The target is a Barstar family protein from a Bdellovibrionales bacterium.

Target sequence: MKKKYQLEGGKIQSLEDFFSVFGEMVNGTGGYFGKDLDSFDDCLFGGYGLDGTSEIEWKNHKESAKKLGYQELASWCRNRIKSGDYLDLDGLDSLNQTLENAEKRVGPTLFDKIVETINSVDERSKGKHKITLVMS

Starting minibinder sequence: SSDLEKLIRIVKFLIKRVDDEDMKNVLEKLLEELEEMEERGEDPEEAQKLVRIVIQMIRAYYAEYYPDDDDD

The predicted pose of the binder on its target:
Amino acid sequence: MKKKYQLEGGKIQSLEDFFSVFGEMVNGTGGYFGKDLDSFDDCLFGGYGLDGTSEIEWKNHKESAKKLGYQELASWCRNRIKSGDYLDLDGLDSLNQTLENAEKRVGPTLFDKIVETINSVDERSKGKHKITLVMS
Amino acid sequence: SSDLEKLIRIVKFLIKRVDDEDMKNVLEKLLEELEEMEERGEDPEEAQKLVRIVIQMIRAYYAEYYPDDDDD
Repeated sequence: MKKKYQLEGGKIQSLEDFFSVFGEMVNGTGGYFGKDLDSFDDCLFGGYGLDGTSEIEWKNHKESAKKLGYQELASWCRNRIKSGDYLDLDGLDSLNQTLENAEKRVGPTLFDKIVETINSVDERSKGKHKITLVMS
Repeated sequence: SSDLEKLIRIVKFLIKRVDDEDMKNVLEKLLEELEEMEERGEDPEEAQKLVRIVIQMIRAYYAEYYPDDDDD
């Protein structure tokens, strides 16, 4: 059964807002759907309210994309390095490269990273979970 | 890329960003040691020590320069 959701992009002013707004969309007021990008990705694989096939209309997506830009991506990279969540040498090297590109405003933004995370679930779950994003 | 290549890349990244002359000098000496290790061949035990040191240095850098950047 395909469920349809509306993500209130105008309420998303930061990455933290994204998780709050997304969680409310799926699970109601105070609802949980991750608290960082890793747990958000885990939630996309089912068991947290989005199971099987869903359609999400990302309303006012251009406002979200503006707020979730290179500056937010750089902050996310720095926080990942600082947080004590240990990364091996390969992960650290990758984060530094992402951070350097974000500071140069080259490549994908944080918004782009989130969109790719959602869009790639179909392939990564071998078709068990699929989320169709509709930008408006 | 080998571990030494990744370490050299990260240390060079830090050298470009650090303002503290004392820390920059430490990083430059570390870069020299890494380049010497690359020339003479990698010692796995010595390389693992340097991985840990580099990780500590980059975390200290971000903690000092971005103390309230996030939800640390």

Every structure and outcome below is a computer prediction, and none was measured in a lab.

## Design 1: D69L and D70N

Both mutations fell in the binder's C-terminal tail. D69 had a salt bridge to target R78 and a hydrogen bond to S75, while D70 only grazed N79 and K82. Once they were introduced, the predicted interaction stayed about the same, and the starting design remained the incumbent, the best so far.

L69 rested against target R78 and N79, N70 hydrogen-bonded to N79, and binder P67 gained a backbone hydrogen bond to K82. Either these contacts offset the lost salt bridge, or it had contributed little.

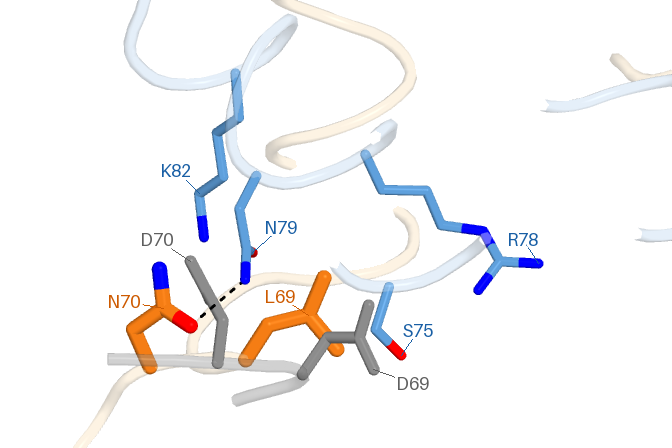
D69L and D70N near target S75, R78, N79 and K82, with old side chains in gray, new ones in orange and target residues in blue. Dashes in these pictures mark polar contacts in a single prediction; some don't hold up in repeat predictions, and the text doesn't count them.

## Design 2: R9E

R9, on the binder's first helix, formed a salt bridge with target D93. The R9E variant behaved as a weaker binder in the prediction and was dropped.

E9 found no stable partner, and binder F13 lost touch with target E100. Reversing the charge probably turned an attraction to D93 into a repulsion.

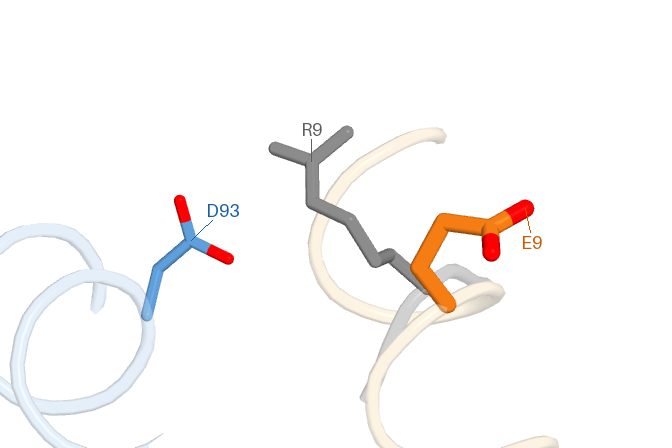
R9E beside target D93.

## Design 3: D70Y

Tyrosine replaced the tail's D70, which brushed target N79 and K82. The model showed essentially unaltered binding, so the incumbent stayed.

Y70 lay against target L15 and N79 and hydrogen-bonded to E72. Extra contacts from a presumably flexible tail may count for little.

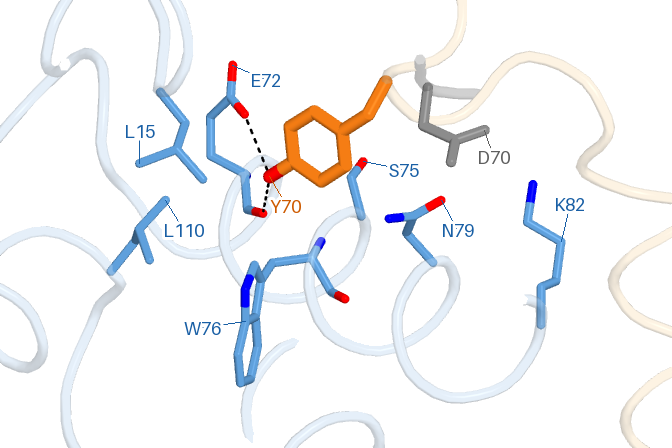
D70Y with target L15, E72, N79, K82 and their neighbors.

## Design 4: L7M and D70N

L7, on the first helix, leaned on target L89, and D70 skimmed N79 and K82. With both mutated, the predicted interaction strengthened, and this became the incumbent.

M7 and N70 kept the same partners. Elsewhere, binder K6 met target D90, R9 met Q97 and I55 met L92, while I58 left I81. Flexible methionine may have settled better around L89, but neither mutation was tested alone.

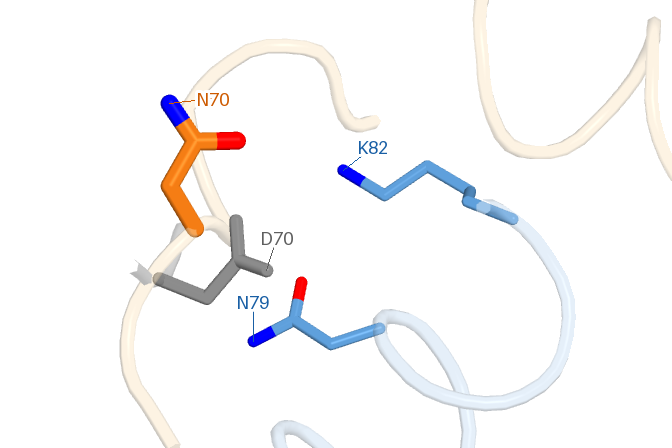
D70N beside target N79 and K82.

## Design 5: F13M and D69W

F13, on the first helix, covered target N96 and E100. D69 had its salt bridge to R78 and a backbone hydrogen bond to N79. The variant came out as a poorer predicted binder and was discarded.

M13 hardly reached N96 and E100, and W69 held no lasting contact. Binder D68 gained a salt bridge to target K82, but R59 lost one to D85. Since design 1 had tolerated losing D69, the missing aromatic ring is a reasonable suspect, though bulky tryptophan could also have hurt.

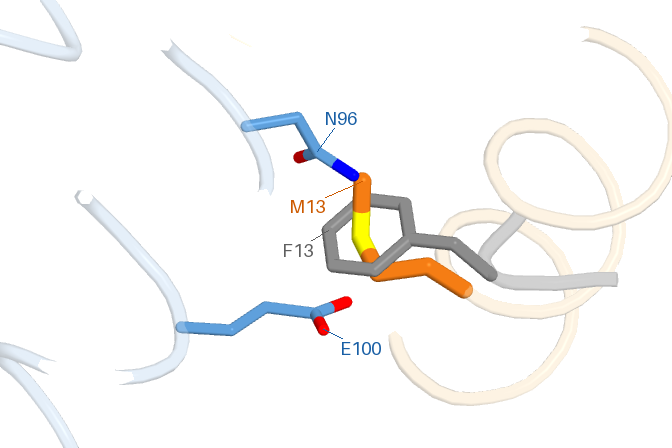
F13M facing target N96 and E100.

## Design 6: I58T

I58, on the binder's third helix, touched target L92 and N96. The model indicated improved binding for I58T, making it the new incumbent.

T58 kept only L92. Binder I55 gained contact with target D88, and an unfavorable approach between binder D3 and target D90 disappeared, as did the K6–D90 and R9–Q97 contacts. The smaller side chain may have let the helices sit more comfortably.

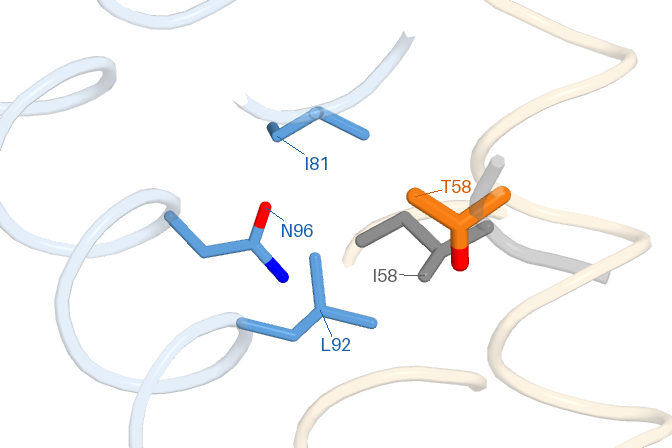
I58T with target I81, L92 and N96.

## Design 7: F13I and Y62E

F13 lay across target N96 and E100, and Y62, on the third helix, nestled among R78, I81, K82 and L99. Once both were replaced, the predicted interaction weakened sharply, and the pair was rejected.

The model could no longer place the binder reliably, so there were no new contacts to read. Two aromatic rings had gone, and a charge near nonpolar I81 and L99 may have been costly, but the effects cannot be separated.

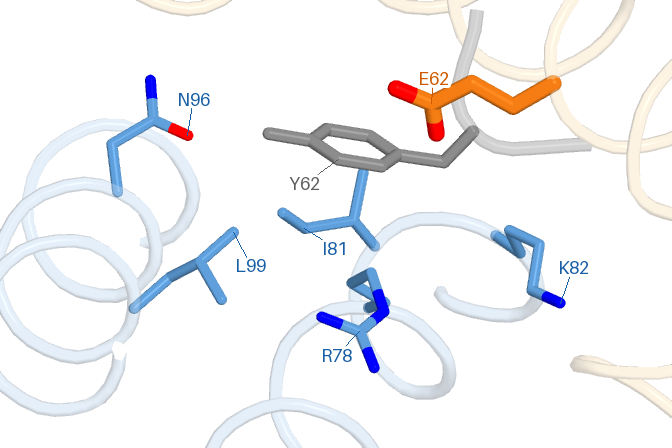
Y62E laid onto the earlier design's pose, with target R78, I81, K82, N96 and L99.

## Design 8: V51A and Y62I

Both positions were on the third helix, V51 against target L89 and Y62 against R78, I81, K82 and L99. This variant was a stronger binder in the prediction and took over as the incumbent.

A51 still touched L89, and I62 kept all but L99. Binder I55 picked up target L87 and L92, and R59 hydrogen-bonded to the backbone of G84. Together, the smaller nonpolar side chains may have let the helix lie closer. Position 62 evidently did not need a ring.

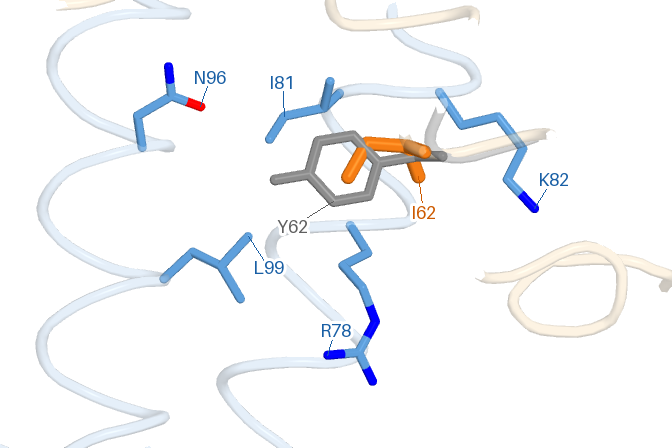
Y62I with target R78, I81, K82, N96 and L99.

## Design 9: R9E and I55A

R9 paired with target D93, while I55, on the third helix, sat among L87, D88, L89 and L92. The model reported severely impaired binding, and the incumbent stood.

E9 scarcely reached D93, and A55 only grazed L92. Binder K6 lost target D93, and R59 left I81 and touched K82. R9E alone had hurt less, albeit in an earlier background, so emptying the leucine-lined site probably added to the damage.

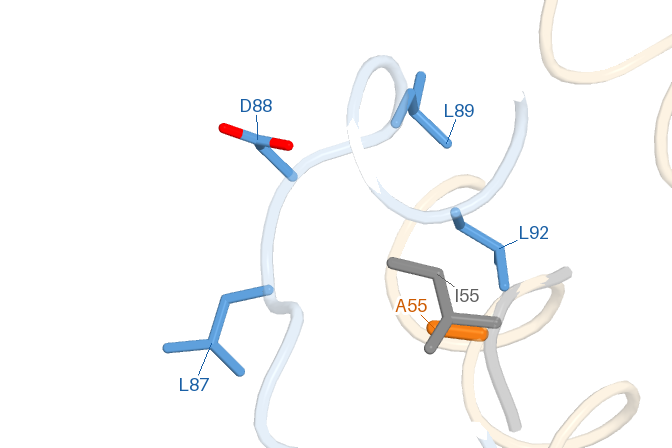
I55A with target L87, D88, L89 and L92.

## Design 10: I10R and N70Y

I10, on the first helix, pressed against target L92 and D93. The tail's N70 touched N79 and K82, with a backbone hydrogen bond to N79. With these mutations in place, the predicted interaction deteriorated greatly, and neither was kept.

No dependable binding arrangement emerged. Tyrosine at 70 had been harmless in design 3, so the likelier cause was a long, charged arginine forced against L92.

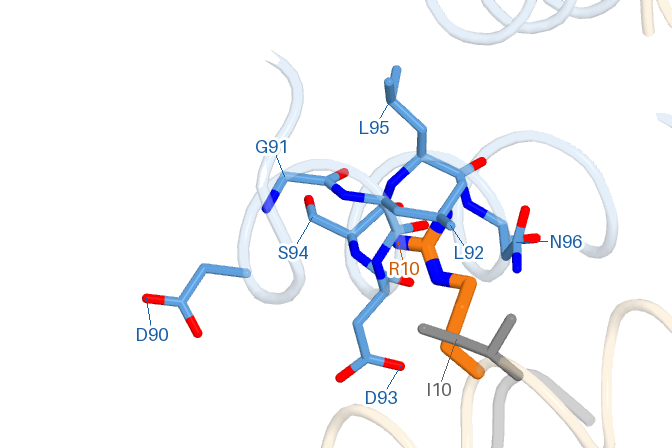
I10R laid onto the earlier design's pose, with target residues D90 through N96.

## Design 11: D72N

D72, the binder's last residue, had no consistent target contact. The D72N variant was predicted to bind about as well as the incumbent and was not adopted.

N72 touched target L15, but a contact at the very end of the chain was probably too loose to matter.

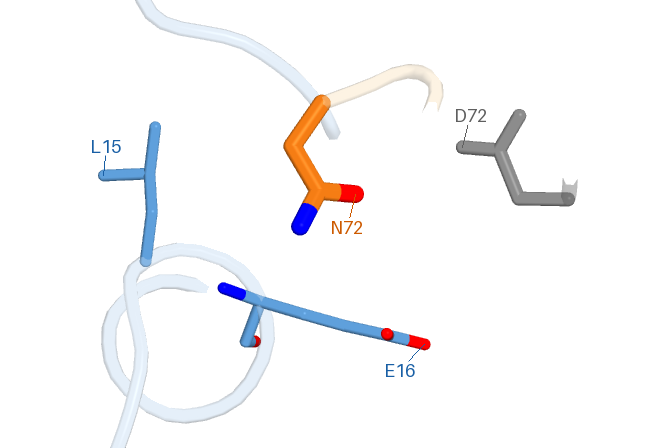
D72N near target L15 and E16, with the old binder laid onto the new pose.

## Design 12: D3Q and D72N

D3, early in the first helix, touched target L89, while D72 had no regular partner. The model gave much the same binding, leaving the incumbent in place.

Q3 kept L89, and N72 now brushed target E16. Neither end of the binder seemed to depend on these negative charges.

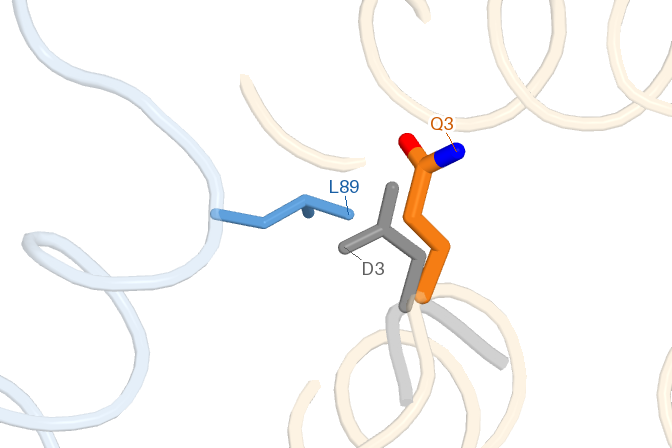
D3Q beside target L89.

## Design 13: M7H and A51I

M7 and A51 met target L89 from the first and third helices. Once both were mutated, the predicted interaction became far weaker, and the design was set aside.

H7 and I51 still touched L89, but binder I55 no longer did. T58 reached target I81, and R59's hydrogen bonds moved from the backbone of I81 and G84 to that of K82 and S83. A more polar ring and a bulkier side chain may together have crowded L89 and shifted the third helix.

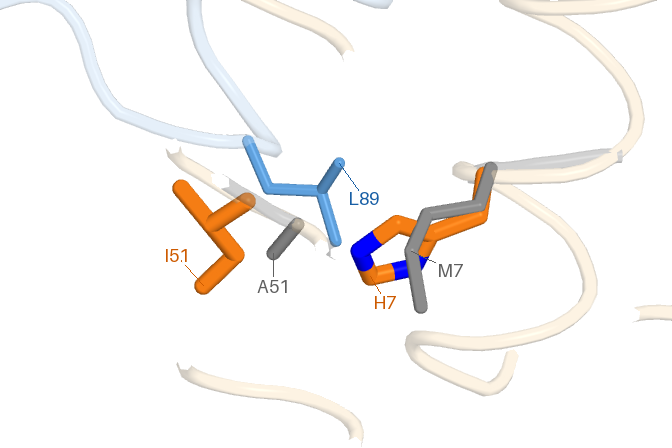
M7H and A51I around target L89.

## Design 14: R17E and A63M

R17, on the first helix, made a salt bridge to target E103, and A63, on the third, touched K82. The variant emerged as a weaker predicted binder and was not carried forward.

E17 put a negative charge close to E103, while M63 kept K82. Binder I10 gained target N96 and D69 gained S75, but I55 lost L89. Charge repulsion is the simplest explanation, although it was not isolated.

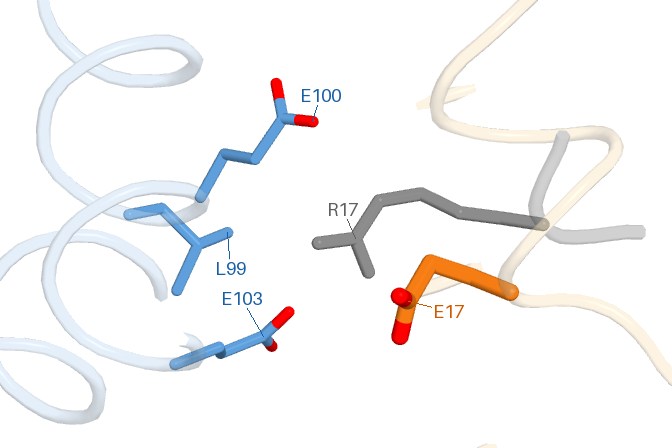
R17E with target L99, E100 and E103.

## Design 15: R59K

R59, on the third helix, hydrogen-bonded to the backbone of target I81 and G84 and lay against I81 and L87. Modelled binding was about unchanged with lysine, so the incumbent kept its arginine.

K59 preserved the hydrogen bonds and the I81 contact, losing L87. Either long, positive side chain appeared able to serve these backbone carbonyls.

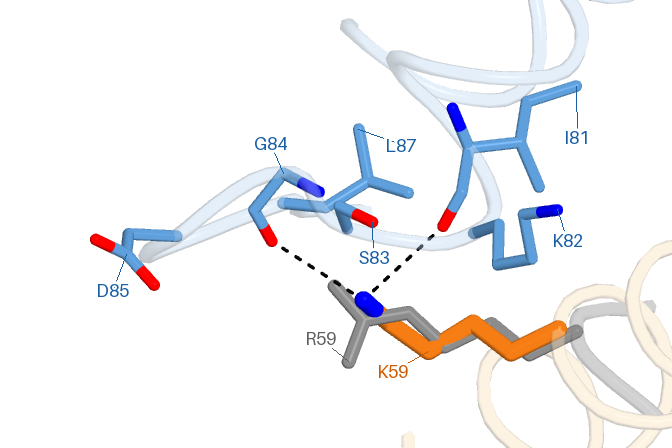
R59K with target I81 through D85 and L87.

## Design 16: Y65E

Y65, at the end of the third helix, made no lasting target contact. After the mutation, the predicted interaction held roughly steady, and the incumbent remained.

E65 also stayed clear of the target, which probably explains the tolerance. Binder F13 gained target L99, R59 gained a hydrogen bond to K82's backbone, and I55 lost L87, with no evident net effect.

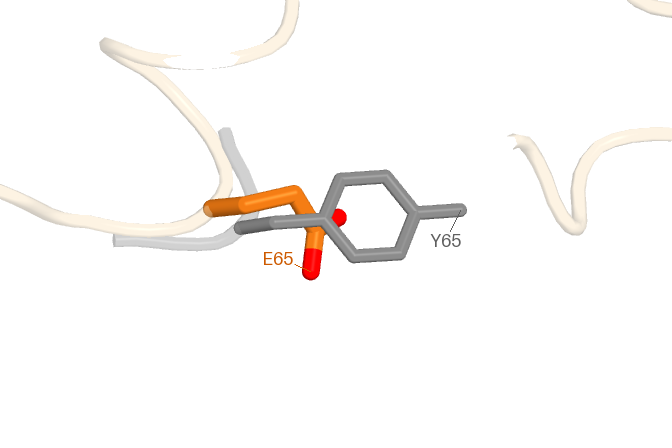
Y65E, with no target residue close enough to be drawn.

## Design 17: D3Q and A63I

D3 rested on target L89, and A63 on K82. This variant was computed to be about equivalent to the incumbent, which was retained.

Q3 and I63 kept those partners. The apparent room for a larger residue at 63 pointed further toward R17E as the problem in design 14.

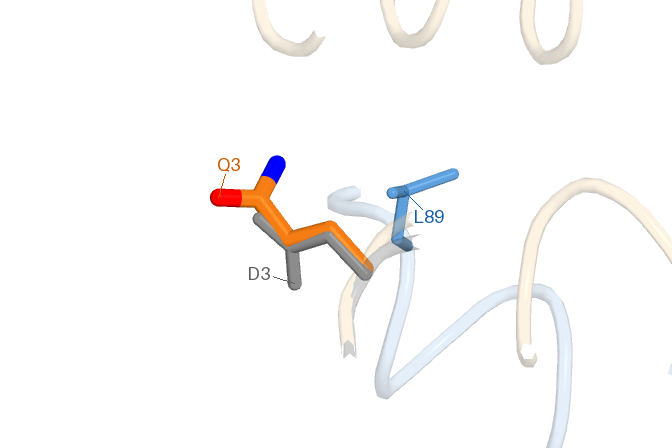
D3Q next to target L89.

## Design 18: Y66F and D69E

In the tail, Y66 lay against target R78 and made a backbone hydrogen bond to K82, while D69 formed a salt bridge with R78. The model showed no real change in binding, and neither mutation was kept.

F66 reproduced the tyrosine's contacts, suggesting that the hydroxyl was dispensable. E69 kept the salt bridge and added a hydrogen bond to target S75, while binder F13 lost E100 and A63 lost K82.

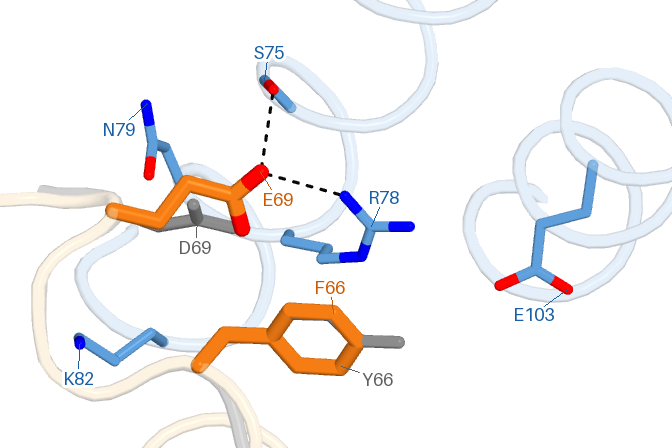
D69E and Y66F with target S75, R78, N79, K82 and E103.

## What the target wants

Design 8 was the best overall, carrying L7M, V51A, I58T, Y62I and D70N. It was predicted to bind far better than the starting design, with a confidently modelled interface.

Final sequence: SSDLEKMIRIVKFLIKRVDDEDMKNVLEKLLEELEEMEERGEDPEEAQKLARIVIQMTRAYIAEYYPDDNDD

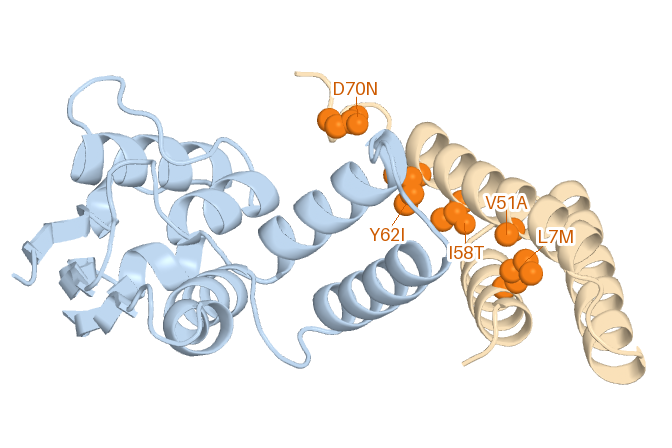
The final complex, with the target in pale blue, the binder in pale orange and side chains that differ from the start as orange spheres.

The predictions favor a snug nonpolar fit around target L87, L89 and L92, supplied by binder M7, I10, A51 and I55. Beside it, a small threonine at 58 did better than isoleucine. They also favor a nonpolar residue at binder 62 against target I81, and keeping F13 over N96 and E100. Apart from position 58, these preferences were inferred from paired mutations.

The target's acidic helix calls for positive partners: binder K6 for D90, R9 for D93, K16 for E100 and R17 for E103. Of these, only position 9 was tested alone. Arginine or lysine at binder 59 suits the backbone of target I81 and G84.

The predictions argue against acids at binder positions 9 and 17 and, more tentatively, against charge at 10 or 62, shrinking I55, or crowding target L89. Binder positions 3 and 65 and the tail tolerated most of what was tried, but offered no clear gain on their own.